Biochemist: Our target is a DUF4783 domain-containing protein from Rhodanobacteraceae, with this sequence: MHRMIAITMLFALLALPAFAQQDAEQQKIAYLIDSVATLQGATFIRNGTEYDAKHAADHMRLKLRFAGSRVKTAEDFITYCGTGSSISGIKYTIRFRDGRVVDSATFLLGKLAEYEIGHEDHALIPPVH

The starting design is a 63-residue minibinder: MANMTKEEKRELLARLMQKAAQEMAENGKLSDETKQKLADFAADNKEMFSEESMEQLKELVRQ

Predicted complex (target, then binder):
């Protein structure tokens, strides 16, 4: 009884940093996808075709499902799922309600920075202003 | 490129699978470039795949 409990607790203690790191990156990725899914009045452009926010987010979720071990961080997600087509070489873009057009990767990097300022300890990588 | 015909899509898939087979034969694994292209193809053309073939492709490119 005590050996089983002690082994389980020791394994859990040794695994905590790894789980915390993976969970933190998964939360960032979820925030990025949600930022796409909930963006009001935006048009997403993929390979010359226009999509609404919901379809763009669903497409990114599908690419994430295929990425497997290639995506470990939120930055990997942006690179492999949110930047553009590796087939056509065409970058994804977002046209906002006011007419601005921004690369999807630029938008996502901005959202990642917002998340990191609001949710993580800044002592390791403080914002440079 | 966004408006490929069904035949052009089939030809592209065939070339990607041929490159994958060559890389497996030479290196024992797929390159990241080939994995990414197969993943992008599948995500853009999900209607071309059965659930079974989609799962098989997913397993291939996630290695």

How does it sit on the target?

Structural biologist: It has three helices, but no placement on the target that we can trust. All the structures and binding changes here come from computation rather than measurement. Every mutation is in the binder, and each mutant is built on and compared with the best design so far, the baseline.

Biochemist: Is Phe41 to Leu predicted to strengthen or weaken binding?

Structural biologist: Neither; predicted binding stays about the same. Leucine keeps this helix 2 position hydrophobic, but neither version docks reliably enough to assign contacts.

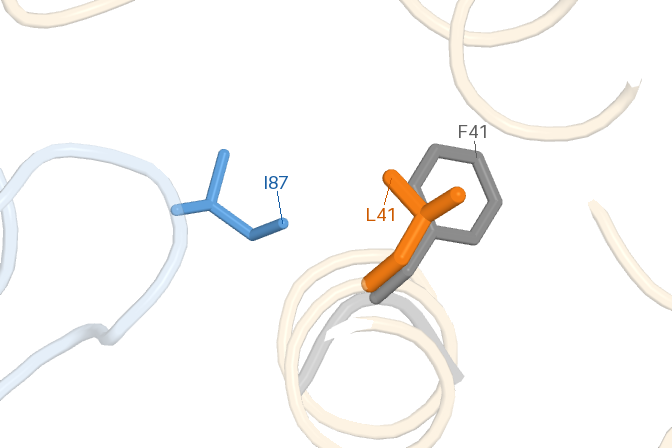
Phe41 to Leu near target Ile87, with the old side chain gray, the new one orange and target residues blue. Dashes in these pictures mark polar contacts in a single prediction; only those that persist from model to model count as bonds in the text.

Biochemist: What verdict would you give Lys37 to Ile with Ala43 to Lys?

Structural biologist: Unfavourable; predicted binding goes down. Helix 2 loses a positive charge at one position and gains one at another. With the placement still uncertain, I can't blame either.

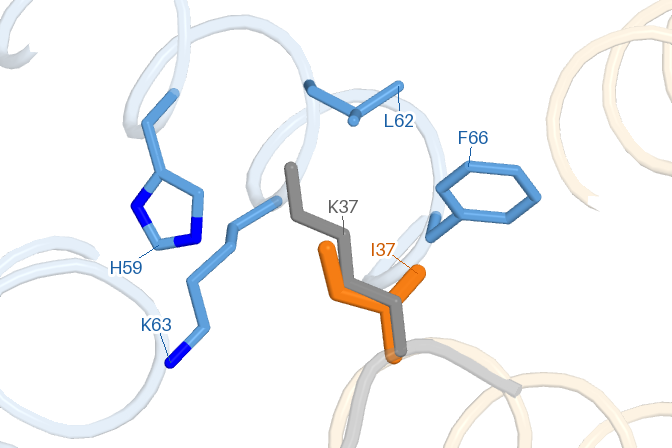
Lys37 to Ile, with the old binder overlaid on the new pose, near target His59, Leu62, Lys63 and Phe66.

Biochemist: Does Phe41 to Gln make a worse binder than the baseline?

Structural biologist: Yes, it is predicted to bind worse. There are no dependable contacts to read, but since leucine is tolerated, the position may prefer a hydrophobic side chain.

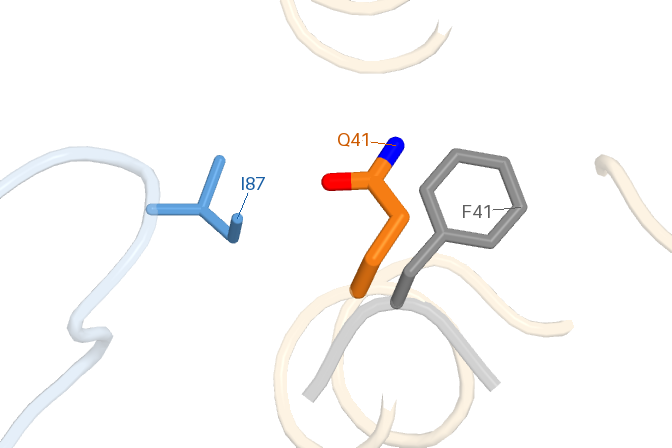
Phe41 to Gln beside target Ile87.

Biochemist: Say we combine Ala2 to Phe and Gln36 to Arg. Gain, loss or no real change?

Structural biologist: A predicted loss. The N-terminal loop gains an aromatic ring and helix 2 a positive charge, but the docking remains too uncertain to explain the result.

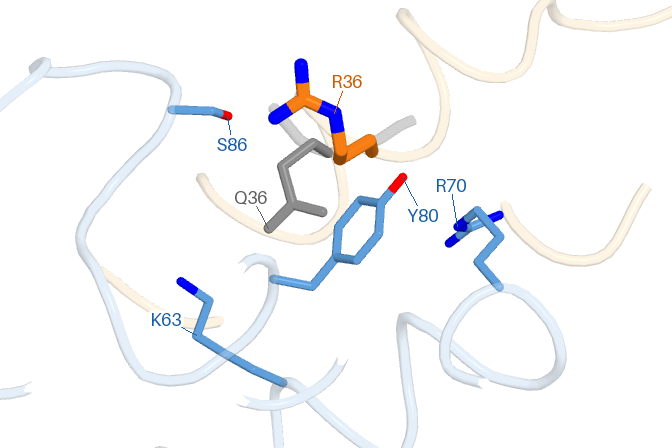
Gln36 to Arg with target Lys63, Arg70, Tyr80 and Ser86.

Biochemist: Should Leu12 to Ile with Lys58 to Arg strengthen or weaken binding?

Structural biologist: Neither, by the prediction. Both are conservative swaps, keeping a hydrophobic residue in helix 1 and a positive one in helix 3, and the binder still has no settled position.

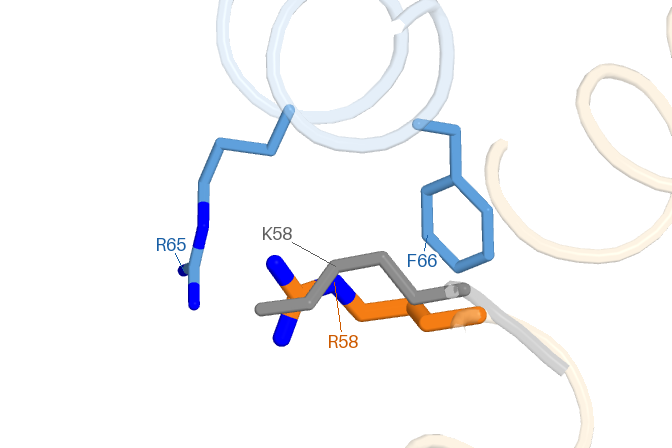
Lys58 to Arg beside target Arg65 and Phe66.

Biochemist: How would you judge Gln63 to Ile?

Structural biologist: Unfavourable; computed binding falls. The binder's polar last residue becomes hydrophobic, but no reliable contacts tell us why that matters. The starting design remains the baseline.

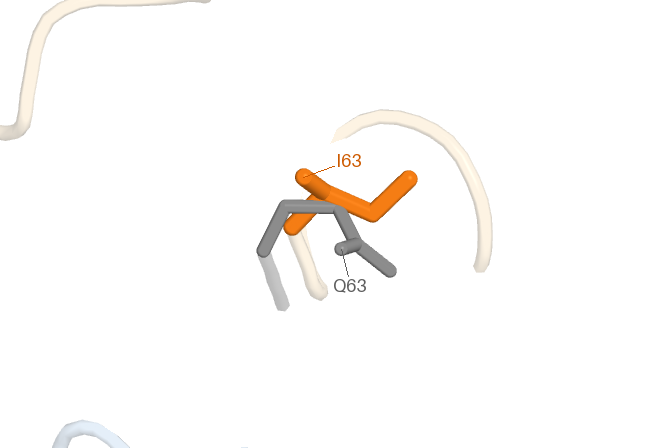
Gln63 to Ile, with no target residue close enough to draw.

Biochemist: Is the binder worse after Ala2 to Gly and Arg62 to Gln?

Structural biologist: No, it is predicted to bind better, and it now docks with confidence. Gln62, in helix 3, hydrogen-bonds to the backbone of target Arg65 and rests against target Gly68, while Gly2 just grazes target Asn47. Removing a positive charge near that arginine may help, though I can't divide the credit. Both mutations carry forward.

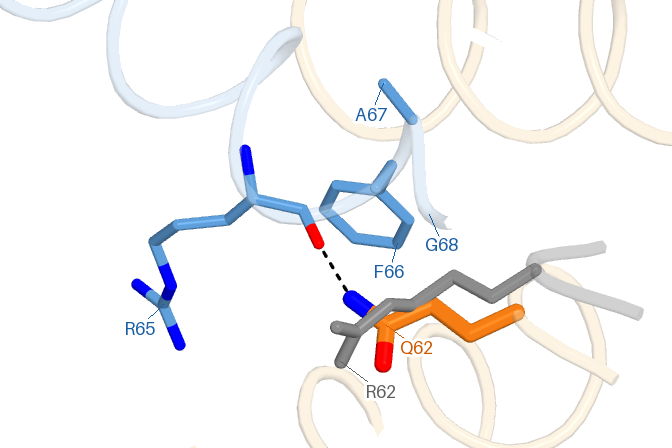
Arg62 to Gln with target Arg65, Phe66, Ala67 and Gly68.

Biochemist: Suppose we make Lys37 to Trp and Asp40 to Leu. Gain, loss or neither?

Structural biologist: A large predicted loss. In the baseline, both helix 2 residues lie against target Ile87, and Lys37 also meets target Ser86. Asp40 forms a salt bridge with target Lys63 and hydrogen-bonds to the side chain and backbone of that serine. Leucine can't supply those polar bonds, which may be why the docking becomes uncertain, but the bulky tryptophan could contribute.

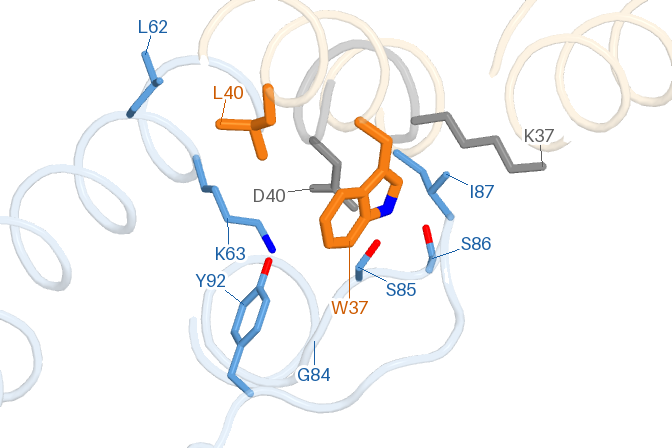
Asp40 to Leu and Lys37 to Trp near target Lys63, Ser86 and Ile87.

Biochemist: Is Lys46 to Pro expected to strengthen or weaken binding?

Structural biologist: It is expected to strengthen it, so Pro46 joins the baseline. Either side chain at this loop position sits against target Leu62, and the binder's Ala43 loses contact with target His59, so the contacts don't explain the gain. Proline may stiffen the loop between helices 2 and 3.

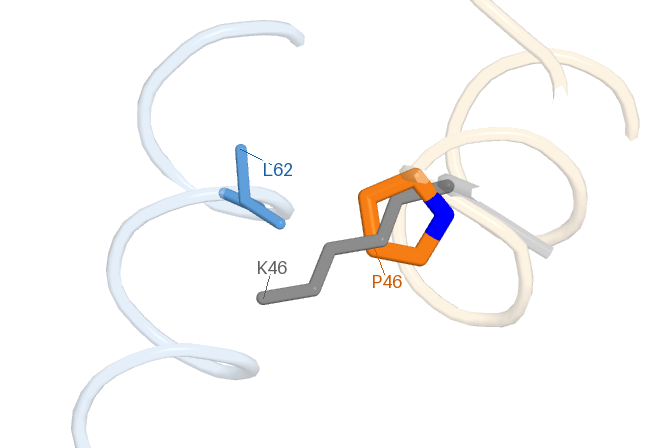
Lys46 to Pro beside target Leu62.

Biochemist: Your verdict on Phe41 to Thr with Ala43 to Ser?

Structural biologist: Strongly unfavourable; predicted binding drops sharply. In the baseline, Phe41 brushes target Ile87 and Ala43 nestles against target Leu62 and Lys63, whereas the mutant has no dependable placement. Both mutations put hydroxyls at nonpolar positions, and either could be responsible.

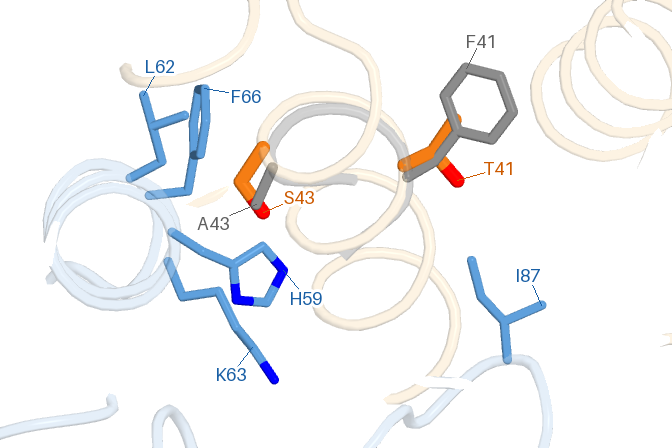
Ala43 to Ser and Phe41 to Thr, overlaid on the earlier pose, near target Leu62, Lys63 and Ile87.

Biochemist: Do Ala43 to Lys and Glu51 to Asp leave a worse binder?

Structural biologist: Yes, far worse in the prediction, with no trustworthy docking. A long, positive lysine might crowd the spot Ala43 occupies and repel target Lys63. Meanwhile Glu51, in helix 3, has a salt bridge to target Arg65 that the shorter aspartate might not keep.

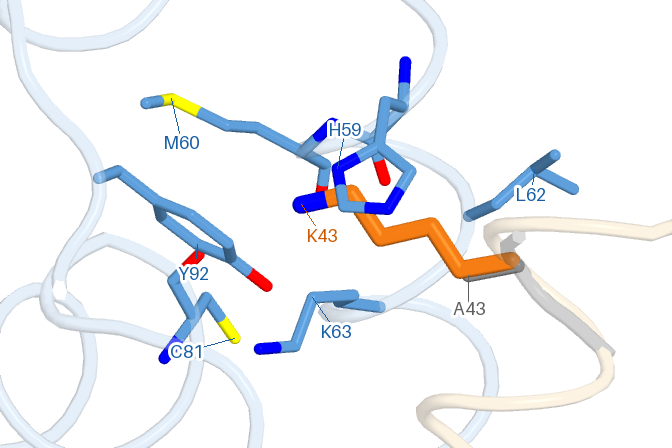
Ala43 to Lys, overlaid on the earlier pose, near target His59, Leu62 and Lys63.

Biochemist: Say we introduce Leu12 to Phe and Gln62 to Gly. Any gain or loss?

Structural biologist: No real change is predicted. Phe12 leans on target Ile87, which Leu12 only skims. Gly62 gives up the glutamine's contacts with target Arg65 and Gly68, but it and the binder's Gln63 make backbone hydrogen bonds to target Ser69. These changes may offset each other, and the baseline stands.

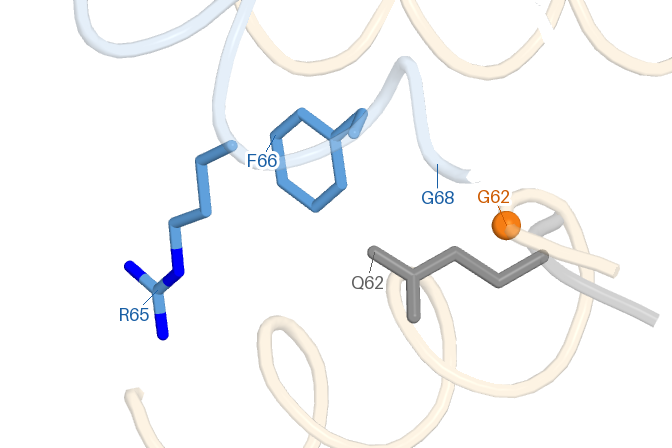
Gln62 to Gly with target Arg65, Phe66 and Gly68.

Biochemist: Would Leu12 to Met with Glu51 to Asp strengthen or weaken binding?

Structural biologist: The pair is predicted to weaken it. Met12 makes fuller contact with target Ile87, but Asp51 loses the salt bridge to target Arg65 and finds no steady partner. I suspect the shortened acid, though it isn't tested alone.

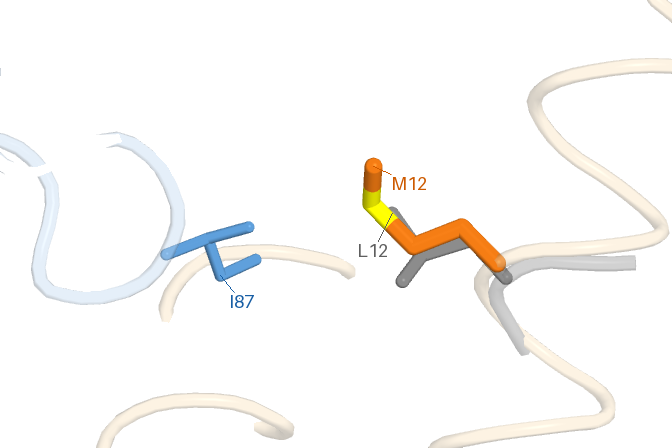
Leu12 to Met beside target Ile87.

Biochemist: What is the verdict on Ala42 to Gly with Glu51 to Lys?

Structural biologist: Very unfavourable; modelled binding falls a long way. Ala42 presses its methyl group against target Phe66, whereas glycine scarcely reaches that ring or target Leu62 and may loosen helix 2. Lys51 reverses the charge and loses the bridge to target Arg65. A new contact between Ala43 and target Phe66 apparently doesn't compensate.

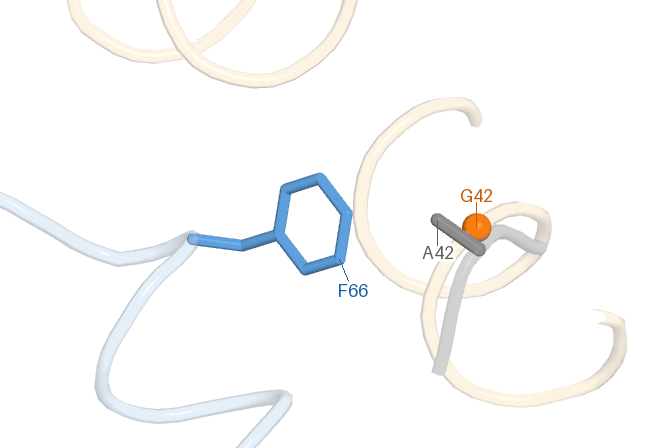
Ala42 to Gly beside target Phe66.

Biochemist: Is the Lys58 to Ile mutant worse than the baseline?

Structural biologist: No, it is predicted to bind far better and becomes the baseline. Both side chains lie against target Arg65 and Phe66, but isoleucine plausibly suits the aromatic ring better and removes a positive charge beside the arginine. The earlier arginine at position 58 keeps that charge, and its mutant shows no gain.

Elsewhere, the binder's Leu12, Lys35 and Ala43 gain packing against target Ile87, Arg70 and His59, respectively. Pro46 leaves target Leu62, and Val61 loses a backbone hydrogen bond to target Arg70.

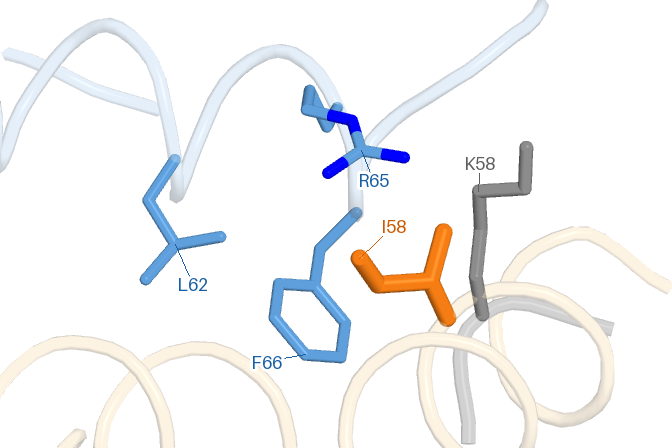
Lys58 to Ile with target Leu62, Arg65 and Phe66.

Biochemist: Say we add Lys35 to Gln and Ala43 to Met. Gain, loss or no real change?

Structural biologist: A predicted loss. Gln35, in helix 2, stays against target Arg70 and adds a hydrogen bond to it. Met43 keeps the alanine's partners, reaches target Phe66 and makes a backbone hydrogen bond to target Arg46. However, the binder's Asp44 loses its hydrogen bond to target His59, and contacts around target Ser86 rearrange. Methionine's bulk may shift the helix, so added contacts need not mean a better fit.

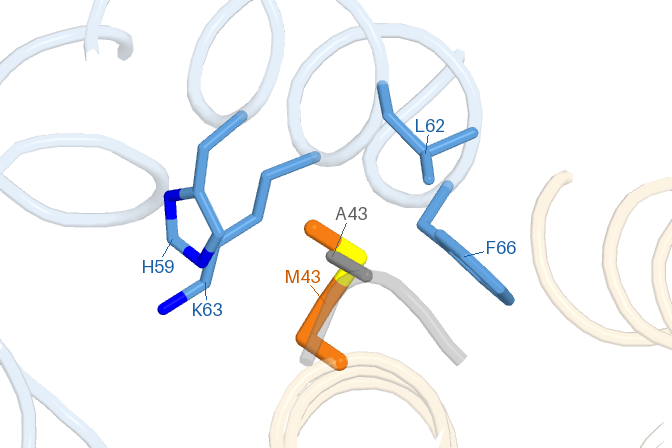
Ala43 to Met among target His59, Leu62, Lys63 and Phe66.

Biochemist: Are Asp40 to Arg and Ala43 to Glu predicted to strengthen or weaken binding?

Structural biologist: They are predicted to weaken it greatly, leaving the placement uncertain. Arginine puts a positive charge where Asp40 pairs with target Lys63, and glutamate brings bulk and charge where Ala43 fits against target His59, Leu62 and Lys63. Either could disrupt the interface.

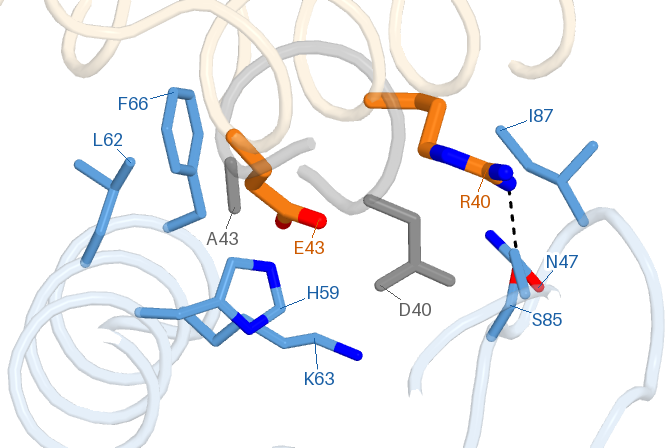
Asp40 to Arg and Ala43 to Glu near target His59, Leu62, Lys63 and Ile87.

Biochemist: How would you rate Asp40 to Glu alone?

Structural biologist: Strongly unfavourable; computed binding drops steeply. Glutamate keeps the salt bridge to target Lys63 and the contact with target Ile87, but trades the hydrogen bonds to target Ser86 for bonding to neighbouring Ser85. The binder's Leu12 and Lys35 lose their packing, and Gln36 loses its bond to the backbone of target Tyr80. With charge unchanged, I infer that aspartate's length matters.

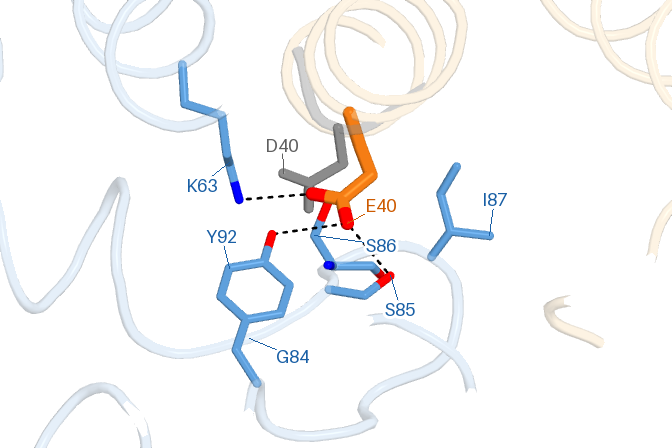
Asp40 to Glu near target Lys63, Ser85, Ser86 and Ile87.

Biochemist: Is the binder worse after Gln36 to Ser?

Structural biologist: No, predicted binding is about the same, and the baseline stays. Serine keeps the backbone hydrogen bond to target Ser86, but loses the packing there and the hydrogen bonds to target Arg70 and Tyr80. Those side-chain contacts seem dispensable.

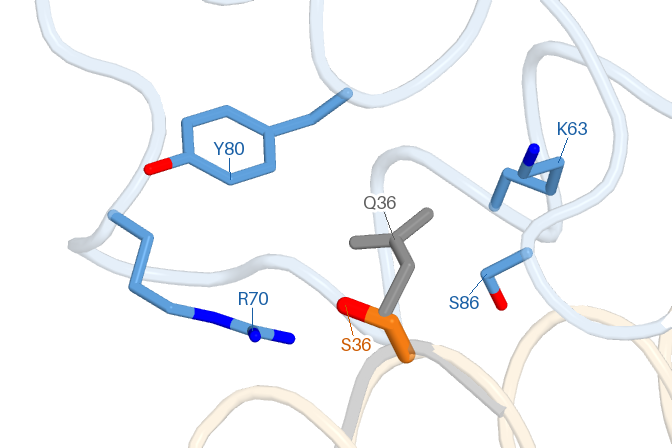
Gln36 to Ser with target Lys63, Arg70, Tyr80 and Ser86.

Biochemist: Which design comes out best overall?

Structural biologist: The one carrying Ala2 to Gly, Lys46 to Pro, Lys58 to Ile and Arg62 to Gln: MGNMTKEEKRELLARLMQKAAQEMAENGKLSDETKQKLADFAADNPEMFSEESMEQLIELVQQ

It is predicted to bind far better than the starting design, with a confidently modelled interface.

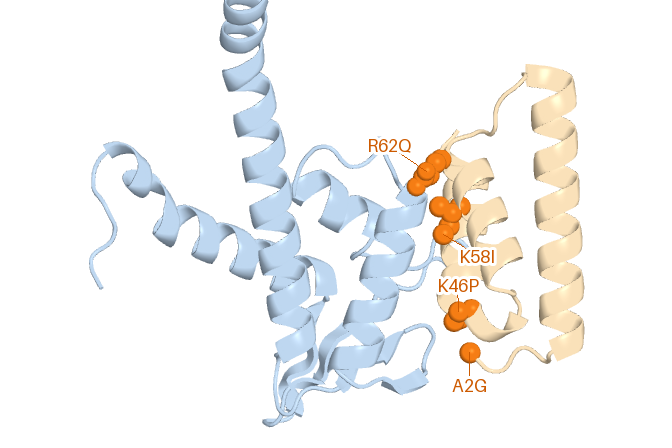
The final complex, with the target pale blue, the binder pale orange and side chains that differ from the start as orange spheres.

Biochemist: So what does this target want from a binder?

Structural biologist: The predictions favour a nonpolar surface around target Phe66, supplied by the binder's Ala39, Ala42, Met54, Leu57, Ile58 and Val61. Isoleucine at 58 has the clearest support. They also favour aspartate at binder position 40, linking target Lys63 and Ser86, and a small alanine at 43, although every replacement there comes with a second mutation. Hydrophobic Leu12 and Phe41 cover target Ile87, and proline suits the loop at 46.

Near target Arg65, neutral or acidic residues look preferable. The binder's Gln62 bonds to its backbone, and in the final model the salt bridge comes from Glu55 rather than Glu51. The binder's Asp44 similarly pairs with target Arg46, though neither Asp44 nor Glu55 is tested by mutation.

The predictions argue against lengthening the binder's Asp40, even with its charge intact. Less directly, the paired mutants argue against removing that charge, putting bulky or polar groups at 43, placing glycine at 42, and shortening Glu51 or reversing its charge. Polar residues at 41 also look best avoided.